The target is a bacterial transcriptional coactivator p15 (PC4) C-terminal domain-containing protein.

Target sequence: MRAVKILHTKEVKGDEIVEIKIWQVPKSKNPPHGVKYSIAYVKRGKRLVGYDNAEGKGDHRHYRDKEEPYKFNSMQDLLRDFKRDLRELRGGEWDEN

Starting nanobody, numbered sequentially rather than by an antibody scheme: QLQLQESGPGLVKPSETLSLTCTVSGGSVSRILSFWGWIRQPPGKGLEWIGHIVLPRYTDYNPSLENRVTISVDTSKNQFSLKLSSVTAADTAVYYCARDVTKNGRFSHRGQGTLVTVSS

Modelled complex:
Amino acid sequence: MRAVKILHTKEVKGDEIVEIKIWQVPKSKNPPHGVKYSIAYVKRGKRLVGYDNAEGKGDHRHYRDKEEPYKFNSMQDLLRDFKRDLRELRGGEWDEN
Amino acid sequence: QLQLQESGPGLVKPSETLSLTCTVSGGSVSRILSFWGWIRQPPGKGLEWIGHIVLPRYTDYNPSLENRVTISVDTSKNQFSLKLSSVTAADTAVYYCARDVTKNGRFSHRGQGTLVTVSS
Repeated sequence: MRAVKILHTKEVKGDEIVEIKIWQVPKSKNPPHGVKYSIAYVKRGKRLVGYDNAEGKGDHRHYRDKEEPYKFNSMQDLLRDFKRDLRELRGGEWDEN
Repeated sequence: QLQLQESGPGLVKPSETLSLTCTVSGGSVSRILSFWGWIRQPPGKGLEWIGHIVLPRYTDYNPSLENRVTISVDTSKNQFSLKLSSVTAADTAVYYCARDVTKNGRFSHRGQGTLVTVSS
């Protein structure tokens, strides 16, 4: 099975890490939309936000200590939703100085 | 403060390519989690999302335009651009470059806009 990297990047700011991994994959039962991803915000070694669809669980979101199903619509919505969660936790935007 | 400024010809002949550039200042086009894109407003009509790019090269375009649209980034100049080929009078509009632009026409930052008229 062939996966194509769409966006693989990592930024570090002190004790905070944002890591984004997104692939295009063949559409299948898992995932039917053809996008595989693993996106995380980690602070002091603890993941506070995550979005992923690996390991047969389907699209899901981790926020603090909670895990819930996530409705994937697009990479655009995925990144916007992640950016909103970072802003909420940080009290400010990740990509502003 | 982040600012976006459109530049390019205000008049384009039918069948030619509309080409616009957005210059970004007070921030970097290379930042993760940023979408860079274009919207337009034809006279007397609502905003229409054209498309966006997420670095390094993920693009998503309005399906009605996707055969004619290219959005690209020049990180060395801190700019991104729009090319819309085979234009007709229906492409006459005010064009805006924007950050974090969504399919619903929402954005976090936008340029002042530039009118492009398609005329013989």

Every structure and binding effect here is a computational prediction, with nothing measured in a lab.

## Design 1: two arginines

What do R31→H and R99→H mean for binding? Predicted binding is reduced, so the starting nanobody remains the current lead. Its R31 forms a salt bridge with the target's E11, and its R99 with the target's D95 and E96. Histidine is shorter and mostly neutral, so it probably cannot replace those links, though no reliable pose emerges to check.

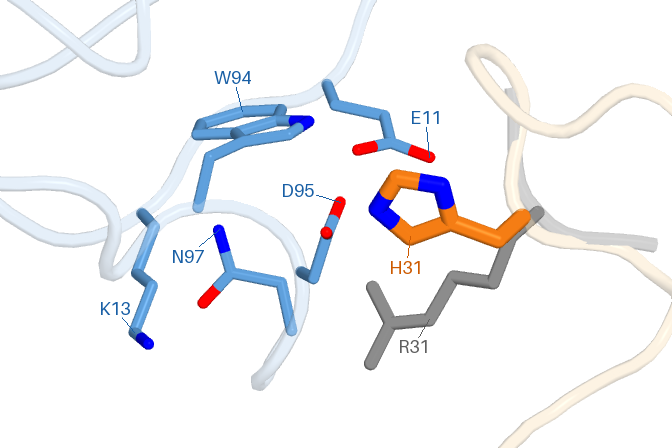
R31→H near target E11, K13, W94, D95 and N97, with the old side chain gray, the new one orange and target residues blue. Here and below, any dashes link polar atoms that lie close in one sampled model; a bond that most other predictions lack is treated as absent in the text.

## Design 2: along CDR3

How does binding fare with T102→Y and H109→R? It is predicted to improve greatly, and both swaps join the current lead. T102 only grazes the target's R80, while the broad tyrosine ring rests against target helix residues Q76 and R80. R109 makes no lasting contact.

Elsewhere, the binder's G26 and S28 gain backbone hydrogen bonds to target N97 and D95, and its L2 meets target E96. The tyrosine is a tempting explanation, but neither swap is tested alone.

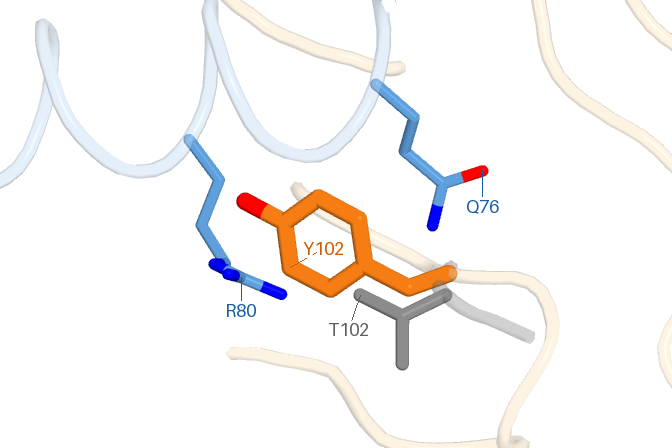
T102→Y beside target Q76 and R80.

## Design 3: two hydroxyls

Are S34→I and Y58→F a help, a hindrance, or neither? A large predicted hindrance, so neither is kept. S34 hydrogen-bonds to the target's K83 and D95, whereas isoleucine can only lean on D95. F58 keeps the tyrosine's contacts with target I6 and M75 and adds Q76 and L79, but the binder's G26 and S28 lose their backbone bonds. Either swap could be responsible.

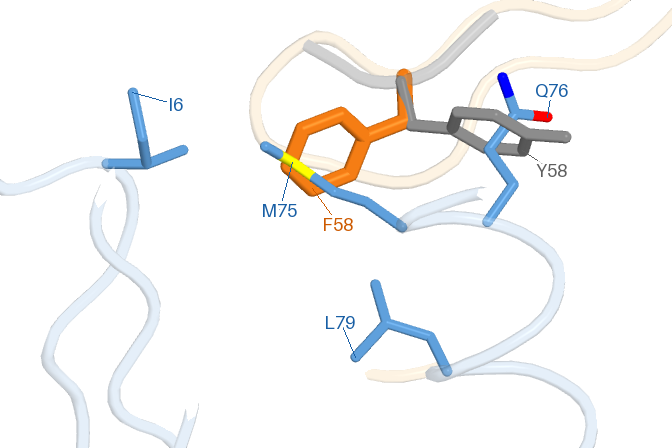
Y58→F near target I6, M75, Q76 and L79, with the old binder laid onto the new pose.

## Design 4: leucine and proline

What is the consequence of L33→D and P56→L? Predicted binding is sharply reduced, and the current lead stands. L33 nestles among the target's V18, I20, F82 and W94, while P56 touches target L7 and T9. The new pose is too uncertain to read, but burying a charged aspartate among hydrophobic side chains is a likely cost.

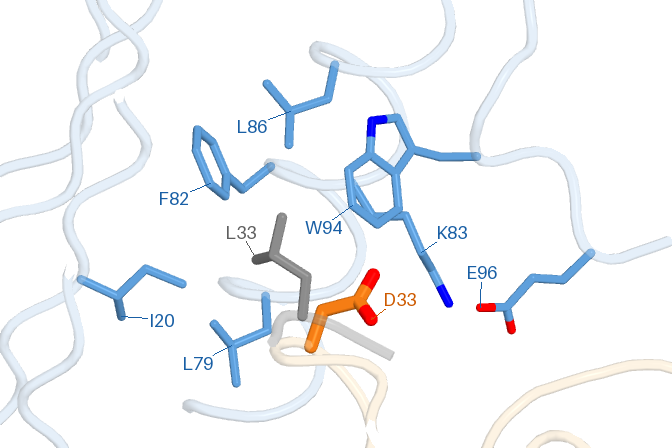
L33→D among target I20, L79, F82, K83, L86, W94 and E96.

## Design 5: a tryptophan

How does W36→N turn out? Modelled binding is impaired, so the tryptophan stays. Its ring lies against the target's D95, while the smaller asparagine finds no steady partner. The pose shifts and the binder's G26 and S28 lose their backbone bonds, suggesting that W36 helps position CDR1.

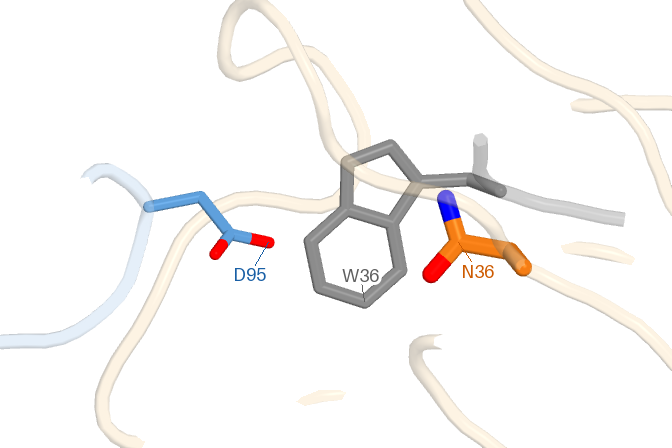
W36→N beside target D95.

## Design 6: positions 32 and 58

Do I32→M and Y58→H help or hinder? They hinder predicted binding badly, and both are dropped. I32 fits against the target's strand residues T9, E11, V18 and I20, with a backbone hydrogen bond to E11. Methionine reaches target K10 and W94 but gives up I20 and that bond, perhaps a poorer fit. H58 keeps the tyrosine's partners, although it may share the blame.

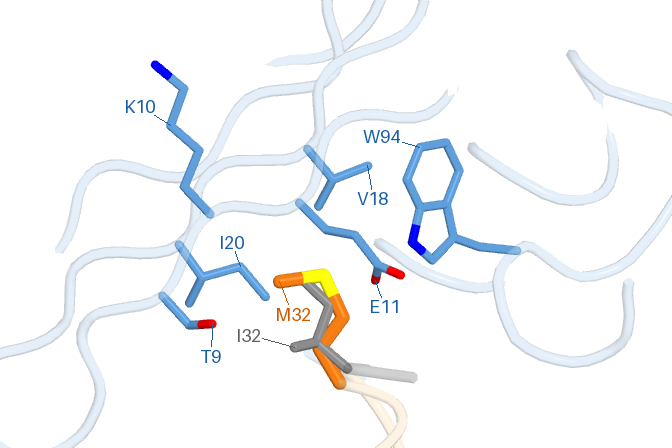
I32→M near target T9, K10, E11, V18, I20 and W94.

## Design 7: neighbours in CDR1

What do S34→N and F35→Y do to binding? They greatly reduce it in the prediction, leaving the current lead in place. The local contacts do not explain why: N34 still hydrogen-bonds to the target's K83 and D95, and Y35 keeps its packing on target Q76 and L79 while adding a bond to Q76's backbone. The cost may lie with the binder's G26 and S28, whose backbone bonds disappear.

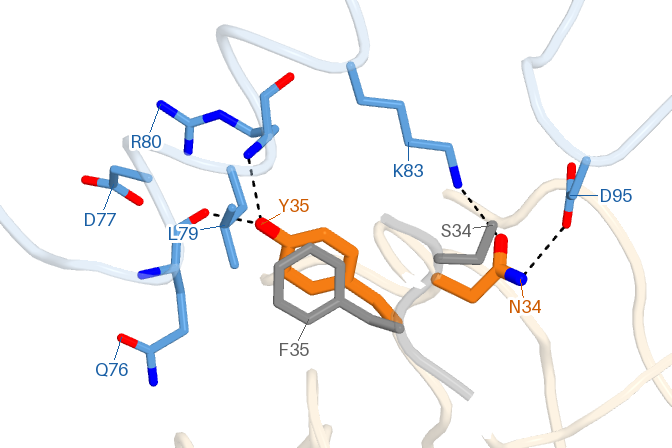
F35→Y and S34→N near target Q76, D77, L79, R80, K83 and D95.

## Design 8: valine and glycine

What is the outcome of S34→V and L55→G? Computed binding is severely impaired, so neither carries forward. Valine touches the target's D95 but lacks the hydroxyl that bonds serine to target K83 and D95. Binder position 55 only brushes the target's L7 either way, though glycine could loosen CDR2.

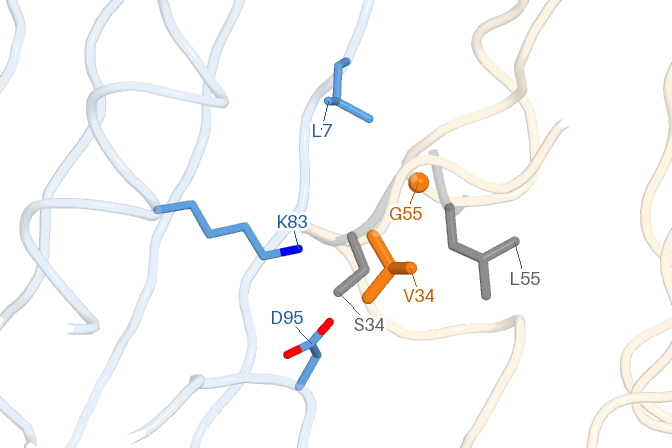
S34→V and L55→G with target L7, K83 and D95.

## Design 9: neighbours in CDR3

What is the verdict on Y102→F and K103→D? A predicted hindrance, and the current lead holds. F102 still lies against the target's Q76 and R80, and D103 gains a backbone hydrogen bond to that glutamine. Neither looks harmful locally, but farther off the binder's L2, G26 and L33 lose their respective contacts with target E96, N97 and V18.

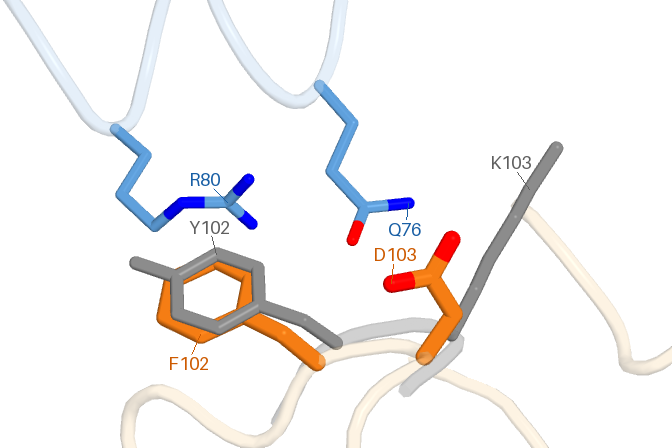
Y102→F and K103→D beside target Q76 and R80.

## Design 10: position 101

What does V101→A mean for binding? Predicted binding is enhanced, and A101 joins the current lead. Neither valine nor alanine has a steady contact with the target, but the binder's nearby K103 gains a backbone hydrogen bond to target Q76. The effect is presumably indirect, with a smaller side chain letting CDR3 settle against the helix.

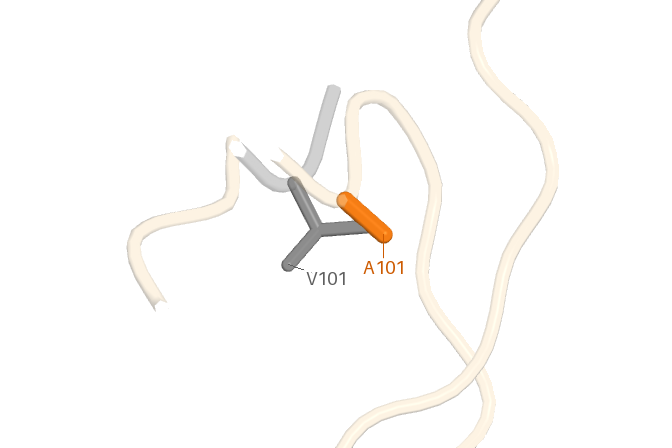
V101→A, with no target residue close enough to draw.

## Design 11: positions 58 and 108

How does binding fare with Y58→F and S108→D? It is heavily impaired in the model, so both are set aside. F58 adds the target's Q76 to its partners, but the binder's Y102 and K103 lose their hold on that residue. Where S108 has no regular partner, aspartate sits near the target's E93, and the two negative charges may repel.

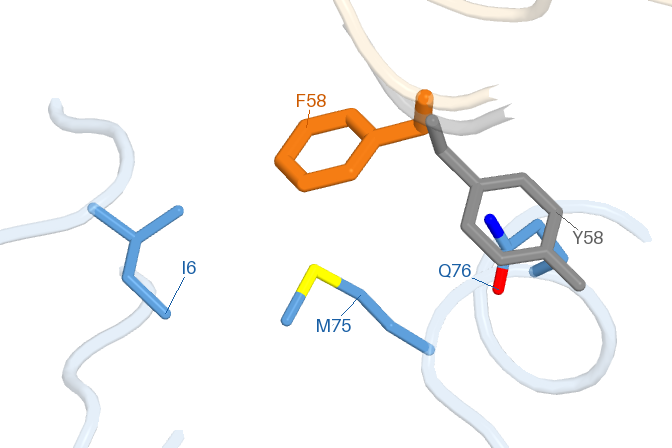
Y58→F near target I6, M75 and Q76, with the old binder laid onto the new pose.

## Design 12: positions 30 and 58

Are S30→N and Y58→F a help or a hindrance? A major predicted hindrance, and neither is kept. N30 loses serine's faint touch on the target's E11, while F58 again reaches target Q76. The binder's L2 and S28 let go of target E96 and D95, which may outweigh new packing along the helix.

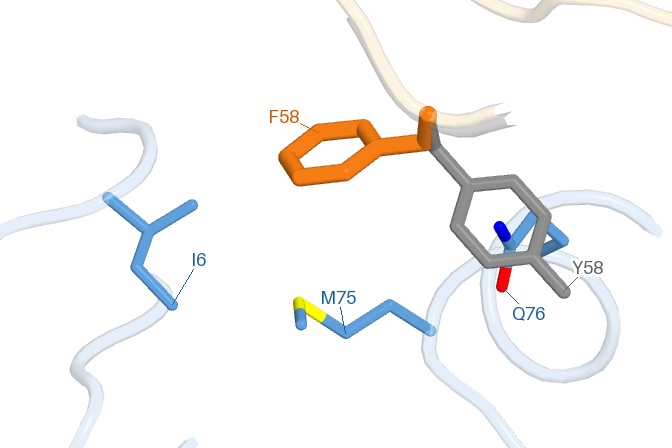
Y58→F beside target I6, M75 and Q76, with the old binder overlaid on the new pose.

## Design 13: positions 58 and 106

What follows from Y58→F and R106→E? Much reduced predicted binding, so the current lead stays. F58 adds the target's L7 to I6 and M75, and binder position 106 has no stable contact before or after. The binder's L33 and P56 lose packing against target K83 and T9, but the contacts offer no clear cause.

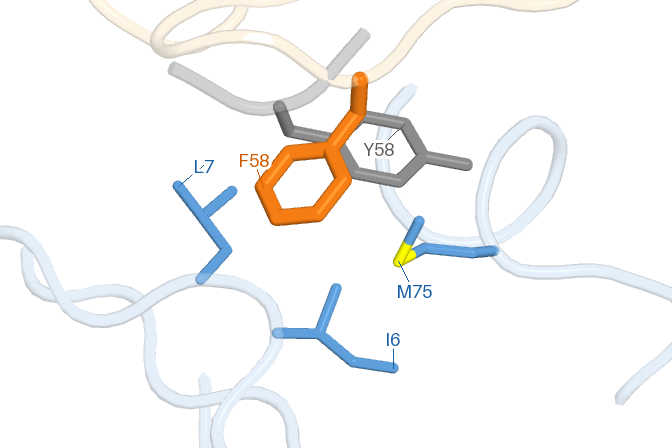
Y58→F near target I6, L7 and M75.

## Design 14: moving a charge

How do R31→M and I32→K turn out? Expected binding is greatly impaired, and both are discarded. With no dependable pose, the reasons are inferences. Methionine cannot reproduce R31's salt bridge to the target's E11, and lysine brings a charge to where I32 meets the target's hydrophobic V18 and I20.

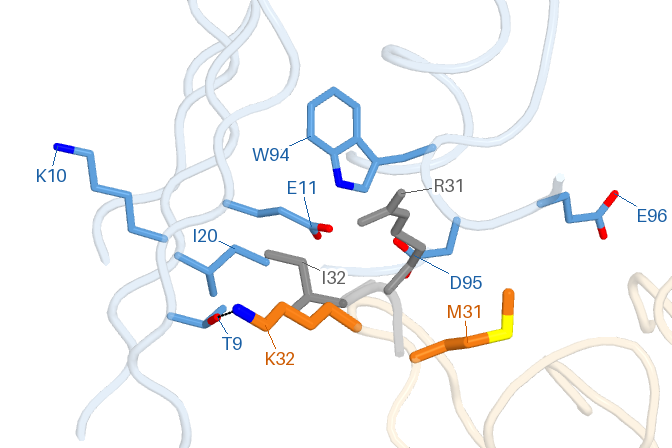
I32→K and R31→M near target T9, K10, E11, I20, W94, D95 and E96.

## Design 15: position 58 alone

Does Y58→F by itself help or hinder? It is a large predicted hindrance, so the current lead keeps its tyrosine. Without the hydroxyl, the ring adds the target's Q76 and L79 to I6 and M75. Meanwhile, the binder's L2, S28 and R31 lose contacts with target E96, D95 and K13. In this setting, removing one oxygen appears to disturb distant parts of the interface.

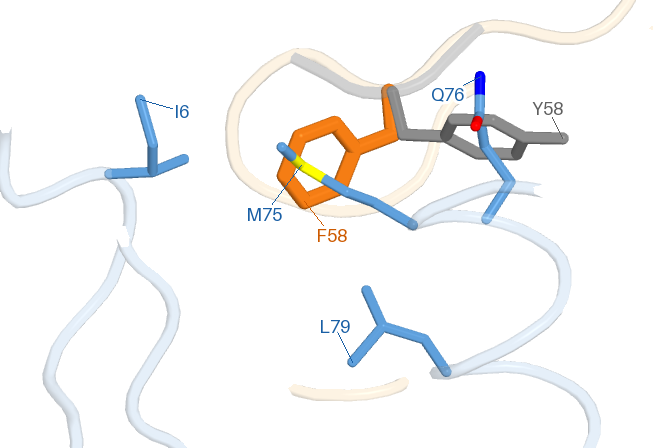
Y58→F near target I6, M75, Q76 and L79, with the old binder overlaid on the new pose.

## Design 16: a ring at position 32

What is the consequence of I32→F? Computed binding is strongly reduced, and isoleucine stays. The ring trades the target's T9 for W94, and the residue's backbone hydrogen bond moves from target E11 to D95. The pose shifts and the binder's R31 loses its salt bridge, suggesting that phenylalanine is too bulky here.

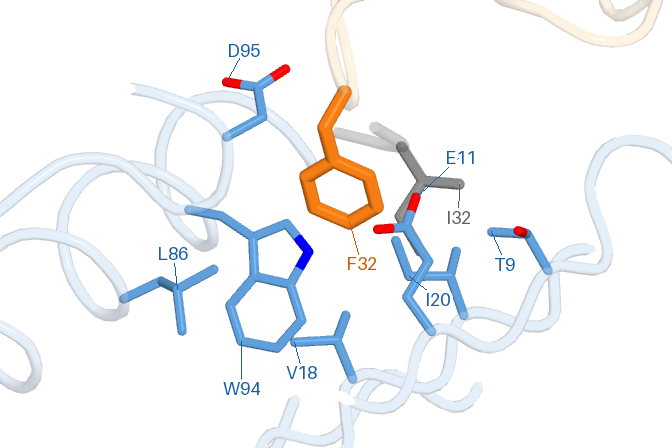
I32→F among target T9, E11, V18, I20, L86, W94 and D95.

## Design 17: along CDR2

What is the outcome of P56→N with Y58→F? Predicted binding improves, and both enter the current lead. N56 gives up proline's contact with the target's T9 and has no steady partner, while F58 leaves target I6 to sit against I22, M75 and Q76.

Since Y58→F alone does badly on the same background, P56→N makes the difference, though it is never tested by itself. Removing the rigid proline may let CDR2 reshape around the new ring. Consistent with that, the binder's L55 now lies against target L7, I20 and L79.

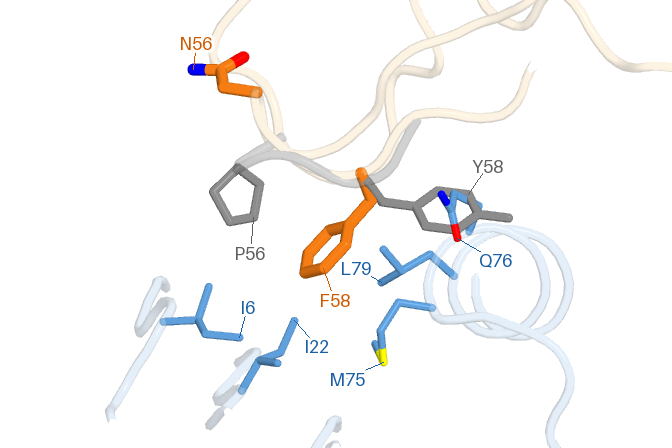
Y58→F and P56→N near target I6, I22, M75, Q76 and L79, with the old binder laid onto the new pose.

## Design 18: position 55

Is L55→K a help, a hindrance, or neither? A severe predicted hindrance, so leucine remains. Lysine forms a salt bridge with the target's E11 but abandons the hydrophobic patch of target L7, I20 and L79. The new charge pair apparently cannot repay the lost packing.

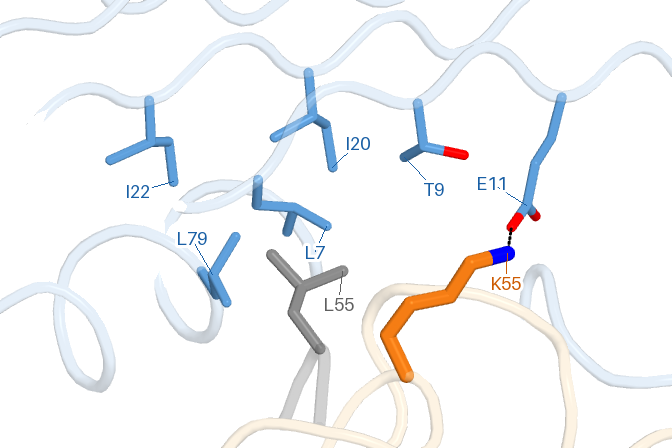
L55→K near target L7, T9, E11, I20, I22 and L79.

## What this target wants

The best design overall carries P56→N, Y58→F, V101→A, T102→Y and H109→R, and is predicted to bind far better than the start.

Its sequence: QLQLQESGPGLVKPSETLSLTCTVSGGSVSRILSFWGWIRQPPGKGLEWIGHIVLNRFTDYNPSLENRVTISVDTSKNQFSLKLSSVTAADTAVYYCARDAYKNGRFSRRGQGTLVTVSS

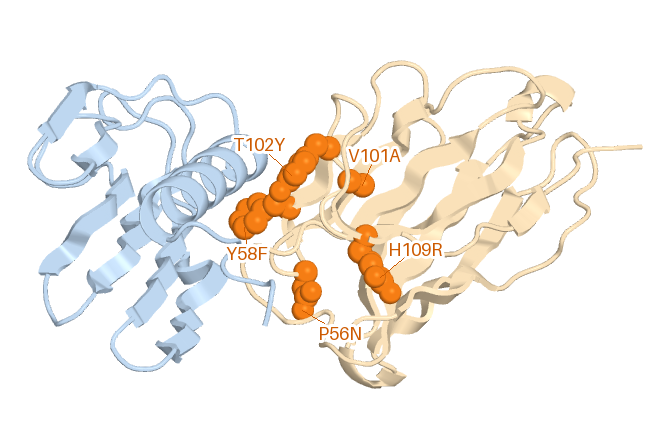
The whole final complex, with the target pale blue, the binder pale orange and side chains that differ from the start as orange spheres.

The predictions favor a hydrophobic core, with the binder's I32, L33, F35, V54 and L55 covering the target's strands and helix. Shape seems to matter too, as isoleucine beats phenylalanine at 32. Around that core they favor complementary polar groups: binder R31 with target E11, binder R99 with target D95 and E96, binder D100 with target K83, and a small serine at 34 bonding to target D95.

They also favor a binder with tryptophan at 36, a small residue at 101 and tyrosine at 102 against the target's R80, though that tyrosine's gain is seen only alongside R109. Phenylalanine at 58 is favored only with asparagine at 56. The modelled outcomes argue against putting charges into the core at 32, 33 or 55, removing the arginines at 31 and 99 together, and assuming that an extra contact makes a better binder.